# Fitting a two-helix binder to a flagellar protein

The surface this binder covers is long and mostly helical. Leucines and valines sit among small glycines and alanines, with polar and charged side chains alongside. It belongs to the target, a flagellar basal-body/hook protein C-terminal domain-containing protein from Nisaea.

Target sequence: MSISGALNIAVSGVLSAGARTGNAANNLANVRSVAAPADEVLRPGEEIPETNANGERIFRPTEVQATTAGPAGVQTQTTLVDPASFPIYDPSAADANEDGLSSIPNVSIEQETVNLIGAQRQLEANVAVIRTGDELLEEAIDILA

The binder is a 63-residue minibinder that lays two helices against this surface.

Starting design: LREHRKKIEEVAEIVIALERKLLRMIASGKSSDEEIKEALAELNRAKAKLRQAIADYWEADAQ

Here is the predicted structure of the unmutated complex.
Amino acid sequence: MSISGALNIAVSGVLSAGARTGNAANNLANVRSVAAPADEVLRPGEEIPETNANGERIFRPTEVQATTAGPAGVQTQTTLVDPASFPIYDPSAADANEDGLSSIPNVSIEQETVNLIGAQRQLEANVAVIRTGDELLEEAIDILA
Amino acid sequence: LREHRKKIEEVAEIVIALERKLLRMIASGKSSDEEIKEALAELNRAKAKLRQAIADYWEADAQ
């Protein structure tokens, strides 16, 4: 693998790490946001609204999956988490149904924190490759000059 | 291309610093939801600049 090839792969890795970072951070920031109604909260035939009764937009968590890596590096895909929410008994909640059931987002703080740390480490590693690769190219040019 | 890669490195270091800040805020447990959302917004703006820097690099590399 050439230095230029390694640099292009590392740039692809920075993009992938950025996607992972954004996904984890967004889920963490929304762990207490208005959840999509859980199946247990919805009545039969009821559609999932885009907003709750107060006009607040519902939050649907996402996850990033790596697709098959090719010679050009890793590709990523962002998908909705299924289920988007879990039911909880809380009759005082604004979104509680007639049975007292409310919904919370399907976000694990522990898992998303681990995901964010992993994405940060990936970003740092690829930046180091870019830095080192450019230093090596500079040294090679200086030698030929 | 080296200038483009230097820009990627610079913006990526900003993203790394903002990620560390966010992780410290979450680990401390002392930051409000509003403060965390502000830190996330800051991080997302830096990520947008990073995506643009990468796009500029790939465009330049294709020429």
């Amino acid at each position: 693998m050439s230095i230029s090839g390694a640099l292009n792969i590392a740039v692809s890795g920075v993009l992938s790490a950025g996607a992972r970072t954004g996904n984890a951070a967004n889920n963490l920031a929304n762990v207490r946001s208005v959840a999509a109604p859980a199946d247990e909260v919805l009545r039969p035939g009821e559609e999932i609204p885009e907003t709750n009764a107060n006009g607040e937009r519902i939050f649907r968590p996402t996850e990033v999956q790596a697709t098959t890596a090719g010679p050009a590096g890793v590709q990523t895909q962002t998908t909705l988490v299924d289920p988007a929410s879990f039911p909880i008994y809380d009759p005082s909640a604004a979104d509680a149904n007639e049975d007292g059931l409310s919904s919370i987002p399907n976000v694990s703080i522990e898992q998303e924190t681990v995901n964010l740390i992993g994405a940060q480490r990936q970003l740092e590693a690829n930046v180091a490759v870019i830095r080192t690769g450019d230093e090596l190219l500079e040294e090679a040019i200086d030698i030929l000059a | 291309l080296r200038e483009h890669r230097k820009k990627i490195e610079e913006v990526a270091e900003i993203v790394i610093a903002l990620e560390r800040k966010l992780l410290r805020m979450i680990a401390s447990g002392k930051s409000s939801d509003e403060e965390i959302k502000e830190a996330l917004a800051e991080l997302n703006r830096a990520k947008a600049k990073l995506r643009q820097a990468i796009a500029d690099y790939w465009e330049a590399d294709a020429q």

Every structure and outcome here is computed, and none rests on a binding measurement. Each design makes one or two edits to the working design, meaning the best variant so far, and is compared with it. Edits carry forward only when they improve the prediction. Residues belong to the binder unless marked as the target's.

## The helical face and its charged border

I16 on helix 1 rests against target L123 and E124, while I54 on helix 2 covers target V11, V14 and L15. Is the expected effect of I16T with I54Y on affinity positive, negative, or null?

Prediction: Strongly negative. The binder has no reliable modelled placement, so there are no new contacts to read. Threonine offers less hydrophobic surface and tyrosine needs more room. Either could spoil the fit.

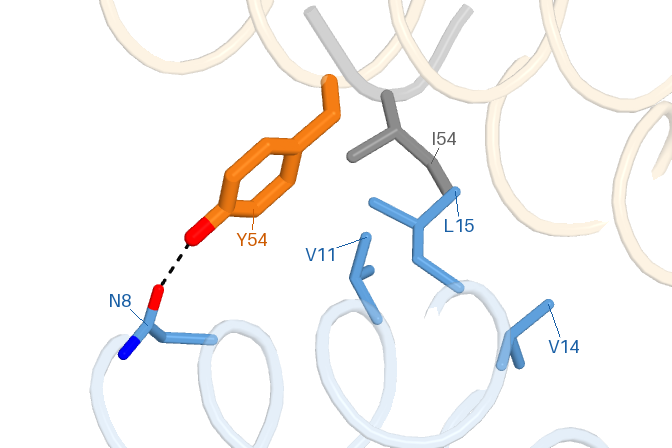
I54Y, with the old side chain in gray, the new one in orange, and target N8, V11, V14 and L15 in blue. The close-ups each come from a single predicted structure, whose polar contacts are dashed; the text counts only contacts that most of the models share.

R2 forms a salt bridge with target E138, and L50 touches target V14. Does pairing R2H with L50Y raise, lower, or preserve predicted binding?

Prediction: Preserves it. H2 lies against target D134, while Y50 hydrogen-bonds to the backbone of target V14 and reaches target G18 and L123. Other contacts come and go, including the loss of V15 against target L123, so gains and losses may cancel.

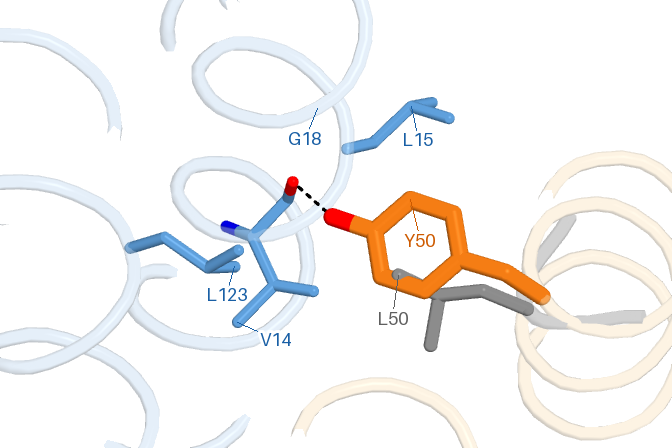
L50Y beside target V14, L15, G18 and L123.

Like R2 with target E138, E9 makes a salt bridge, in its case with target R131. Will R2E and E9Q let the modelled binder engage the target more strongly?

Prediction: No, less strongly. E2 puts a negative charge near target E138, and Q9 still touches target R131 but cannot pair with its charge. Poorer charge matching is the likely cause, though each edit's share is unknown.

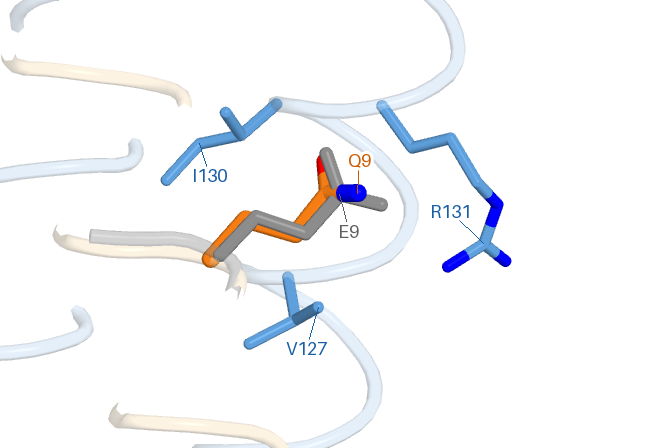
E9Q near target V127, I130 and R131.

R5 lies along target L7 and I130 and forms a salt bridge with target D134. L23 sits against target L116 and I117. Does R5M with L23H hurt or help predicted binding?

Prediction: Hurts, by a wide margin. No dependable bound arrangement emerges. Methionine cannot make the salt bridge, and histidine brings polarity to a hydrophobic contact, so both edits are plausible causes.

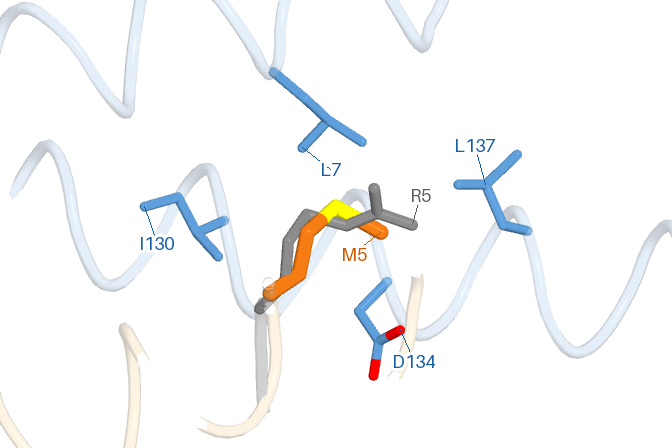
R5M among target L7, I130, D134 and L137.

D33, early in helix 2, pairs its charge with R32 in a target loop. Would you expect D33R to help this binder engage the target?

Prediction: No, engagement seems unaffected. R33 only grazes target R32 and S33. The salt bridge probably matters little at this edge, where a flexible arginine may avoid the like charge.

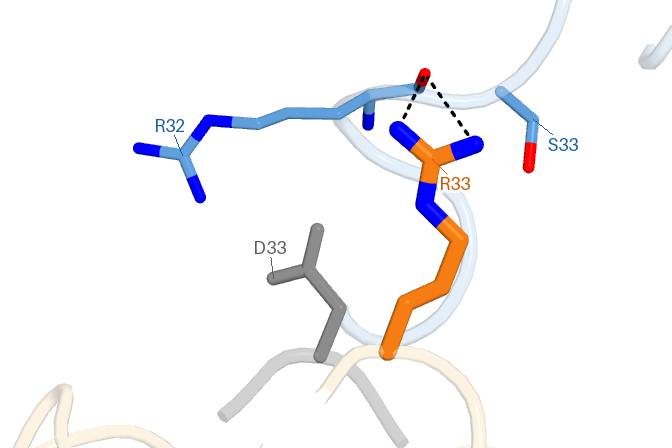
D33R next to target R32 and S33.

The next design changes only R5, which spans target L7, I130 and D134. Is predicted binding lower or higher after R5P?

Prediction: Lower. P5 touches only target D134, without the salt bridge. L1 and the backbone of R2 pick up contacts nearby, but these apparently cannot replace arginine's reach and charge. Proline may also disturb the helix.

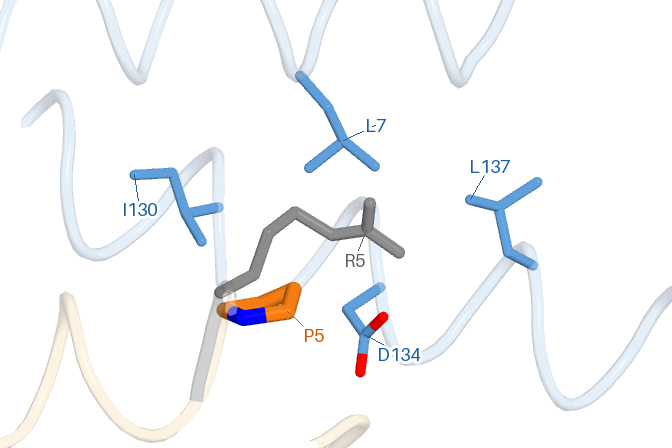
R5P with target L7, I130, D134 and L137.

## The middle of the interface

K47 on helix 2 lies over target G18 and G22 and hydrogen-bonds to the backbone of the former. Is the expected effect of K47L on affinity positive, negative, or null?

Prediction: Positive. L47 gives up the hydrogen bond and settles against target G18 and T21. Glycine leaves a shallow patch on a helix, and leucine can plausibly cover it without the cost of burying a charge. K47L joins the working design.

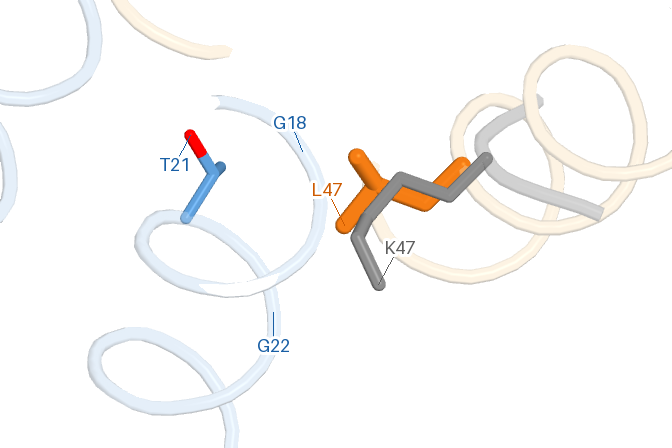
K47L over target G18, T21 and G22.

In this working design, L22 on helix 1 only brushes target L116. Consider L22D. Does it raise, lower, or preserve predicted binding?

Prediction: Preserves it. D22 makes no consistent contact with the target. Leucine seems to have little to lose in this arrangement, and the aspartate can probably stay in water.

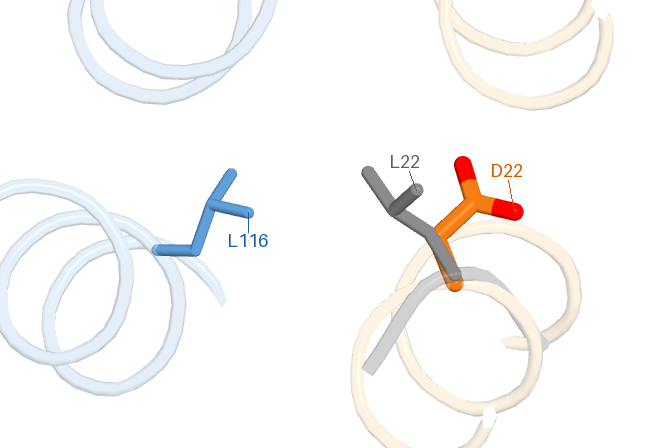
L22D near target L116.

I16 still rests on target L123 and E124. Will I16Y let the modelled binder engage the target more strongly?

Prediction: No, about as strongly. Y16 lies against target Q120 and E124, and R20 loses its salt bridge to target E124. The ring seems to find room by trading one set of contacts for another.

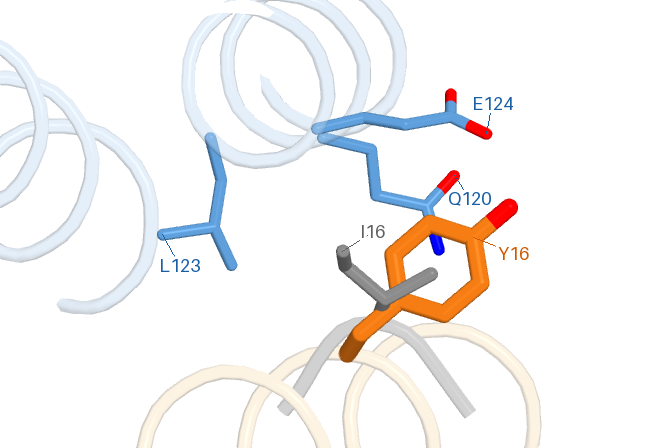
I16Y beside target Q120, L123 and E124.

N44 on helix 2 is only just within reach of target G22 and A25. Does N44Q hurt or help predicted binding?

Prediction: Neither. The longer Q44 hydrogen-bonds to the backbone of target G22. That bond may simply replace one with water, leaving little net gain.

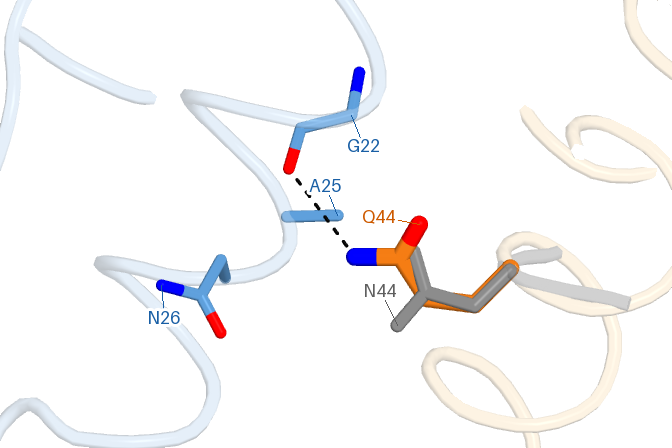
N44Q near target G22, A25 and N26.

E19 hydrogen-bonds to target T21 and the backbone of target Q120, and also touches target L116. One turn away, I16 meets target L123 and E124. Would you expect I16V with E19W to help the binder engage?

Prediction: No, it should hinder engagement severely. W19 touches target L116 and Q120 without those hydrogen bonds, V16 merely skims target Q120 and L123, and L23 loses target L116. Lost polar bonds and looser packing may both contribute.

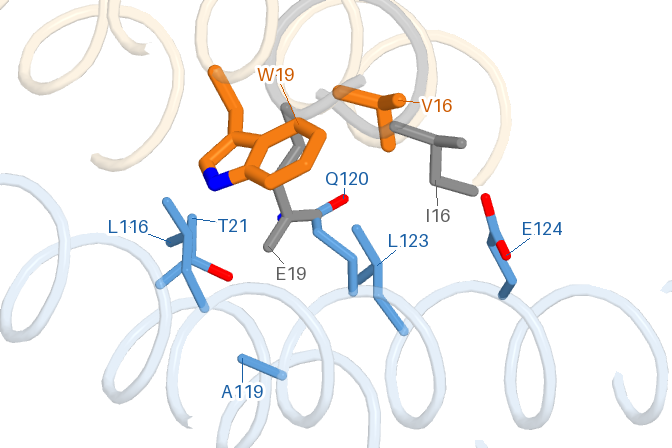
E19W and I16V among target T21, L116, Q120, L123 and E124.

## The rim and the second helix

Near the binder's two termini, R2 pairs with target E138, while Y57 hydrogen-bonds to target N8 and leans on target V11. Is predicted binding lower or higher after R2H and Y57M?

Prediction: Neither; essentially the same. H2 touches target D134 and hydrogen-bonds to target E138, and M57 keeps the contact with target V11. This suggests that the original salt bridge and the tyrosine's hydrogen bond are both replaceable.

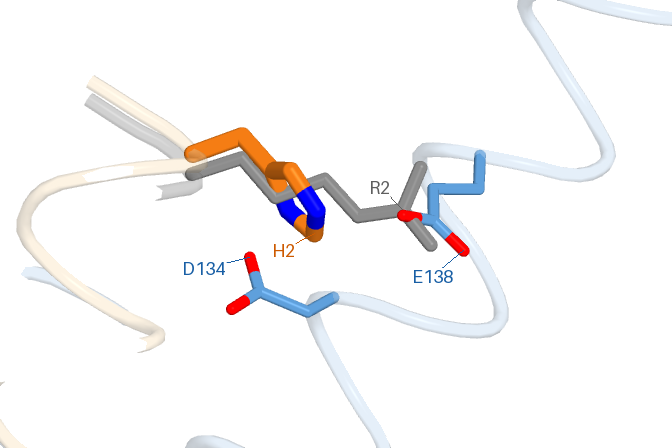
R2H beside target D134 and E138.

On helix 2, L40 covers target A25 and A29, while R51 hardly reaches target L15. Is the expected effect of L40V with R51F on affinity positive, negative, or null?

Prediction: Positive. V40 keeps both alanine contacts, F51 lies across target L15 and G18, and K37 now meets target A29. The added hydrophobic coverage is an appealing explanation, but the smaller valine may also help, and neither edit is tested alone. Both join K47L in the working design.

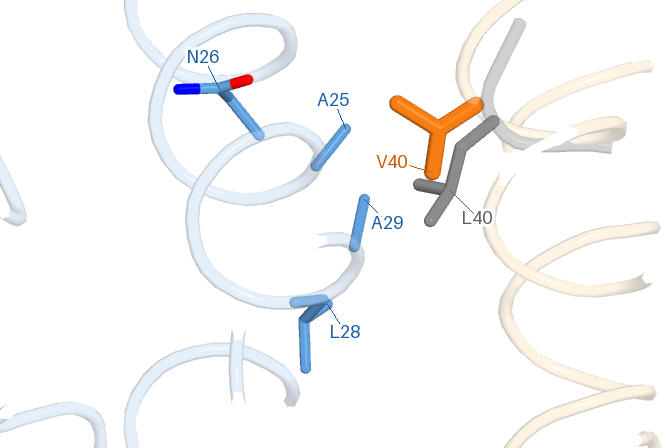
L40V against target A25, N26, L28 and A29.

## Packing along the first helix

V15 sits against target L123. Consider V15Y. Does it raise, lower, or preserve predicted binding?

Prediction: Lowers it. Y15 keeps that contact and adds a hydrogen bond to target T21. However, A12, I16 and L22 lose their packing against target L123, E124 and A25, respectively. The large ring probably props its neighbours away from the surface.

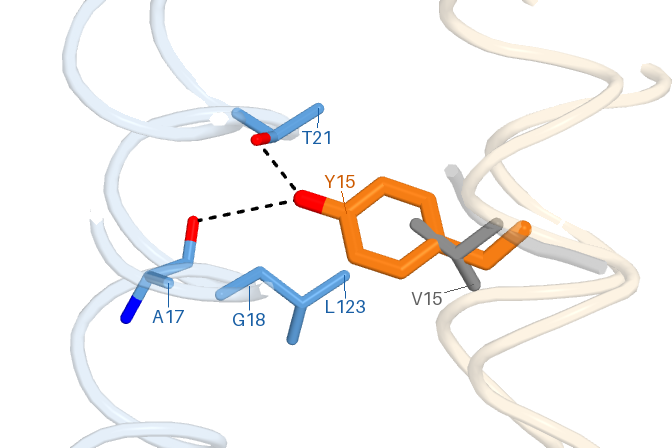
V15Y among target A17, G18, T21 and L123.

In the current working design, L22 nestles against target A25 and L116. Will L22W let the modelled binder engage the target more strongly?

Prediction: No, less strongly. W22 keeps both partners and reaches target L28, but I26 loses that same residue and K37 loses target A29. Since aspartate is tolerated here in an earlier design, excess bulk looks like the problem.

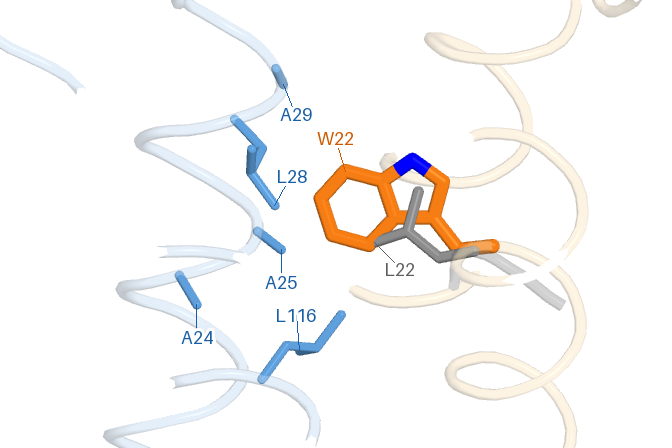
L22W near target A25, L28, A29 and L116.

R5 still spans target L7 and I130 and pairs with target D134, while L47 covers target G18 and T21. Does R5I with L47Q hurt or help predicted binding?

Prediction: Hurts. I5 touches only target D134, although R2 and K6 now form salt bridges with it. Q47 keeps leucine's partners and hydrogen-bonds to the backbone of target G18. Shorter reach at position 5 and renewed polarity at 47 would both fit earlier results, but this design cannot separate them.

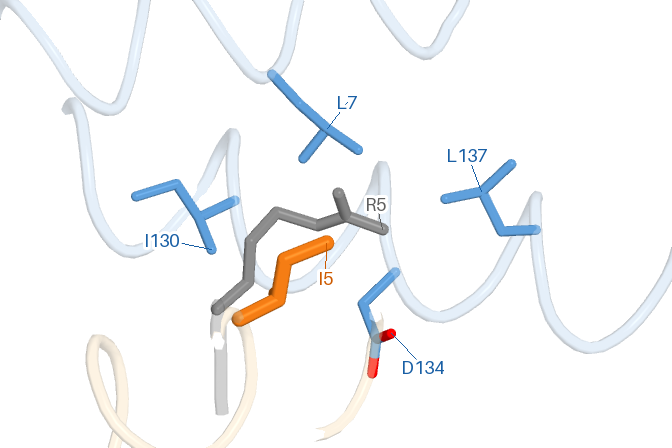
R5I with target L7, I130, D134 and L137.

## Around the target's valines

V15 touches target L123, and L50 on the other helix touches target V14. Would you expect V15M with L50I to help the binder engage?

Prediction: No, it should hinder engagement. M15 and I50 keep the same partners, so the contacts do not explain the decline. Side-chain shape may matter even when the chemistry stays hydrophobic.

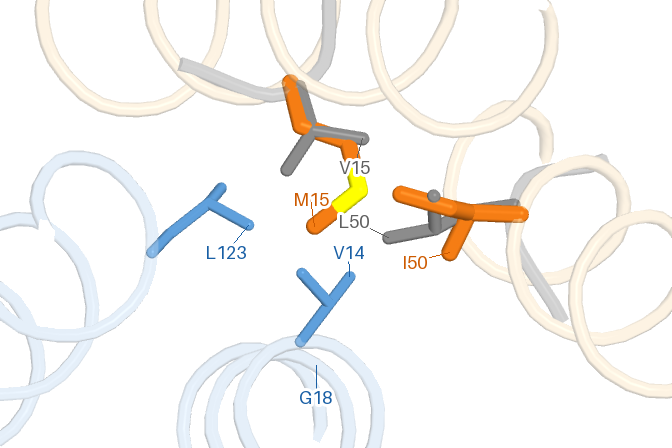
V15M and L50I beside target V14, G18 and L123.

L50 rests on target V14, and two turns along, Y57 touches target V11 and hydrogen-bonds to target N8. Is predicted binding lower or higher after L50Y and Y57E?

Prediction: Much lower. Y50 again bonds to the backbone of target V14 and reaches target G18 and L123. E57 scarcely meets target V11, I54 loses that valine, and L47 loses target T21. Because L50Y is tolerated in an earlier pairing, suspicion falls on the new charge beside a hydrophobic patch. The working design has changed since then, however, so Y50 may contribute too.

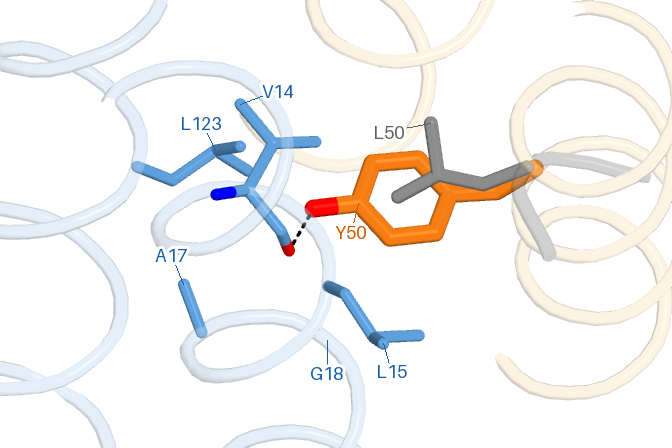
L50Y among target V14, L15, A17, G18 and L123.

W58, near the end of helix 2, lies on target V11 and L15. Is the expected effect of W58P on affinity positive, negative, or null?

Prediction: Null. P58 has no lasting contact with the target. I54 covers both of those target residues, which may make the tryptophan dispensable, and a proline this late in the chain has little helix left to disrupt.

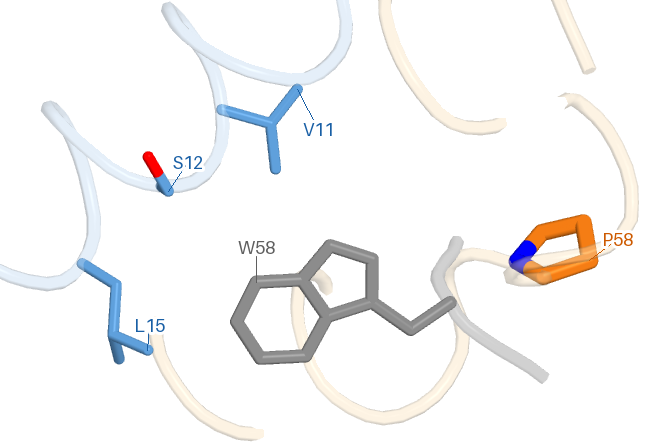
W58P near target V11, S12 and L15.

## The whole interface

The best design overall carries L40V, K47L and R51F. It is predicted to be far better than the starting design, and its interface is modelled with confidence.

Final design: LREHRKKIEEVAEIVIALERKLLRMIASGKSSDEEIKEAVAELNRALAKLFQAIADYWEADAQ

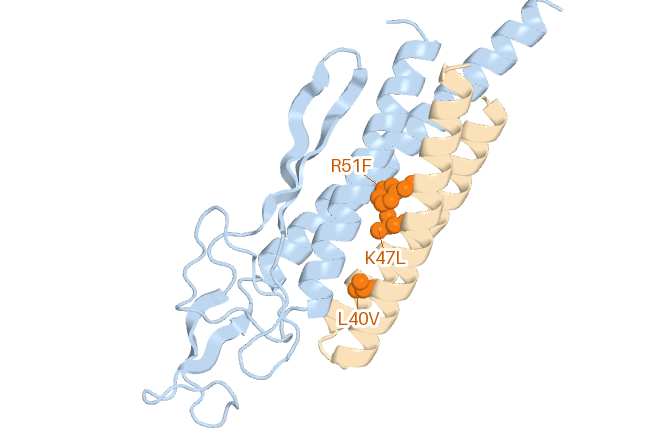
The final complex, with the target in pale blue, the binder in pale orange, and the side chains changed by L40V, K47L and R51F as orange spheres.

Along helix 2, the predictions favor hydrophobic coverage of the target's small and nonpolar residues. The clearest case is leucine at 47, over target G18 and T21. Valine at 40 and phenylalanine at 51 are favored as a pair, and L50 and I54 continue the coverage across target V11, V14 and L15. Position 57 appears to need a side chain that can lie against target V11, as tyrosine and methionine do.

Along helix 1, they favor a mix of charge and close fit. Arginine at 5 reaches target L7 and I130 while pairing with target D134, and every design that replaces it fares worse. Compact V15 and medium-sized L22 suit their sites better than large rings. Evidence from paired edits also supports keeping E9 opposite target R131, E19 bonded to target T21, and L23 against target L116 and I117. Position 16 accepts isoleucine or tyrosine, while smaller residues there appear only in pairs that fare far worse.

Positions 33, 44 and 58 tolerate the edits tried, and position 2 accepts histidine. The predictions argue against crowding positions 15 and 22 and against proline at 5, and less directly against a negative charge next to target E138 or V11. An extra hydrogen bond is not enough to improve predicted binding, especially when the surrounding packing is lost to make it.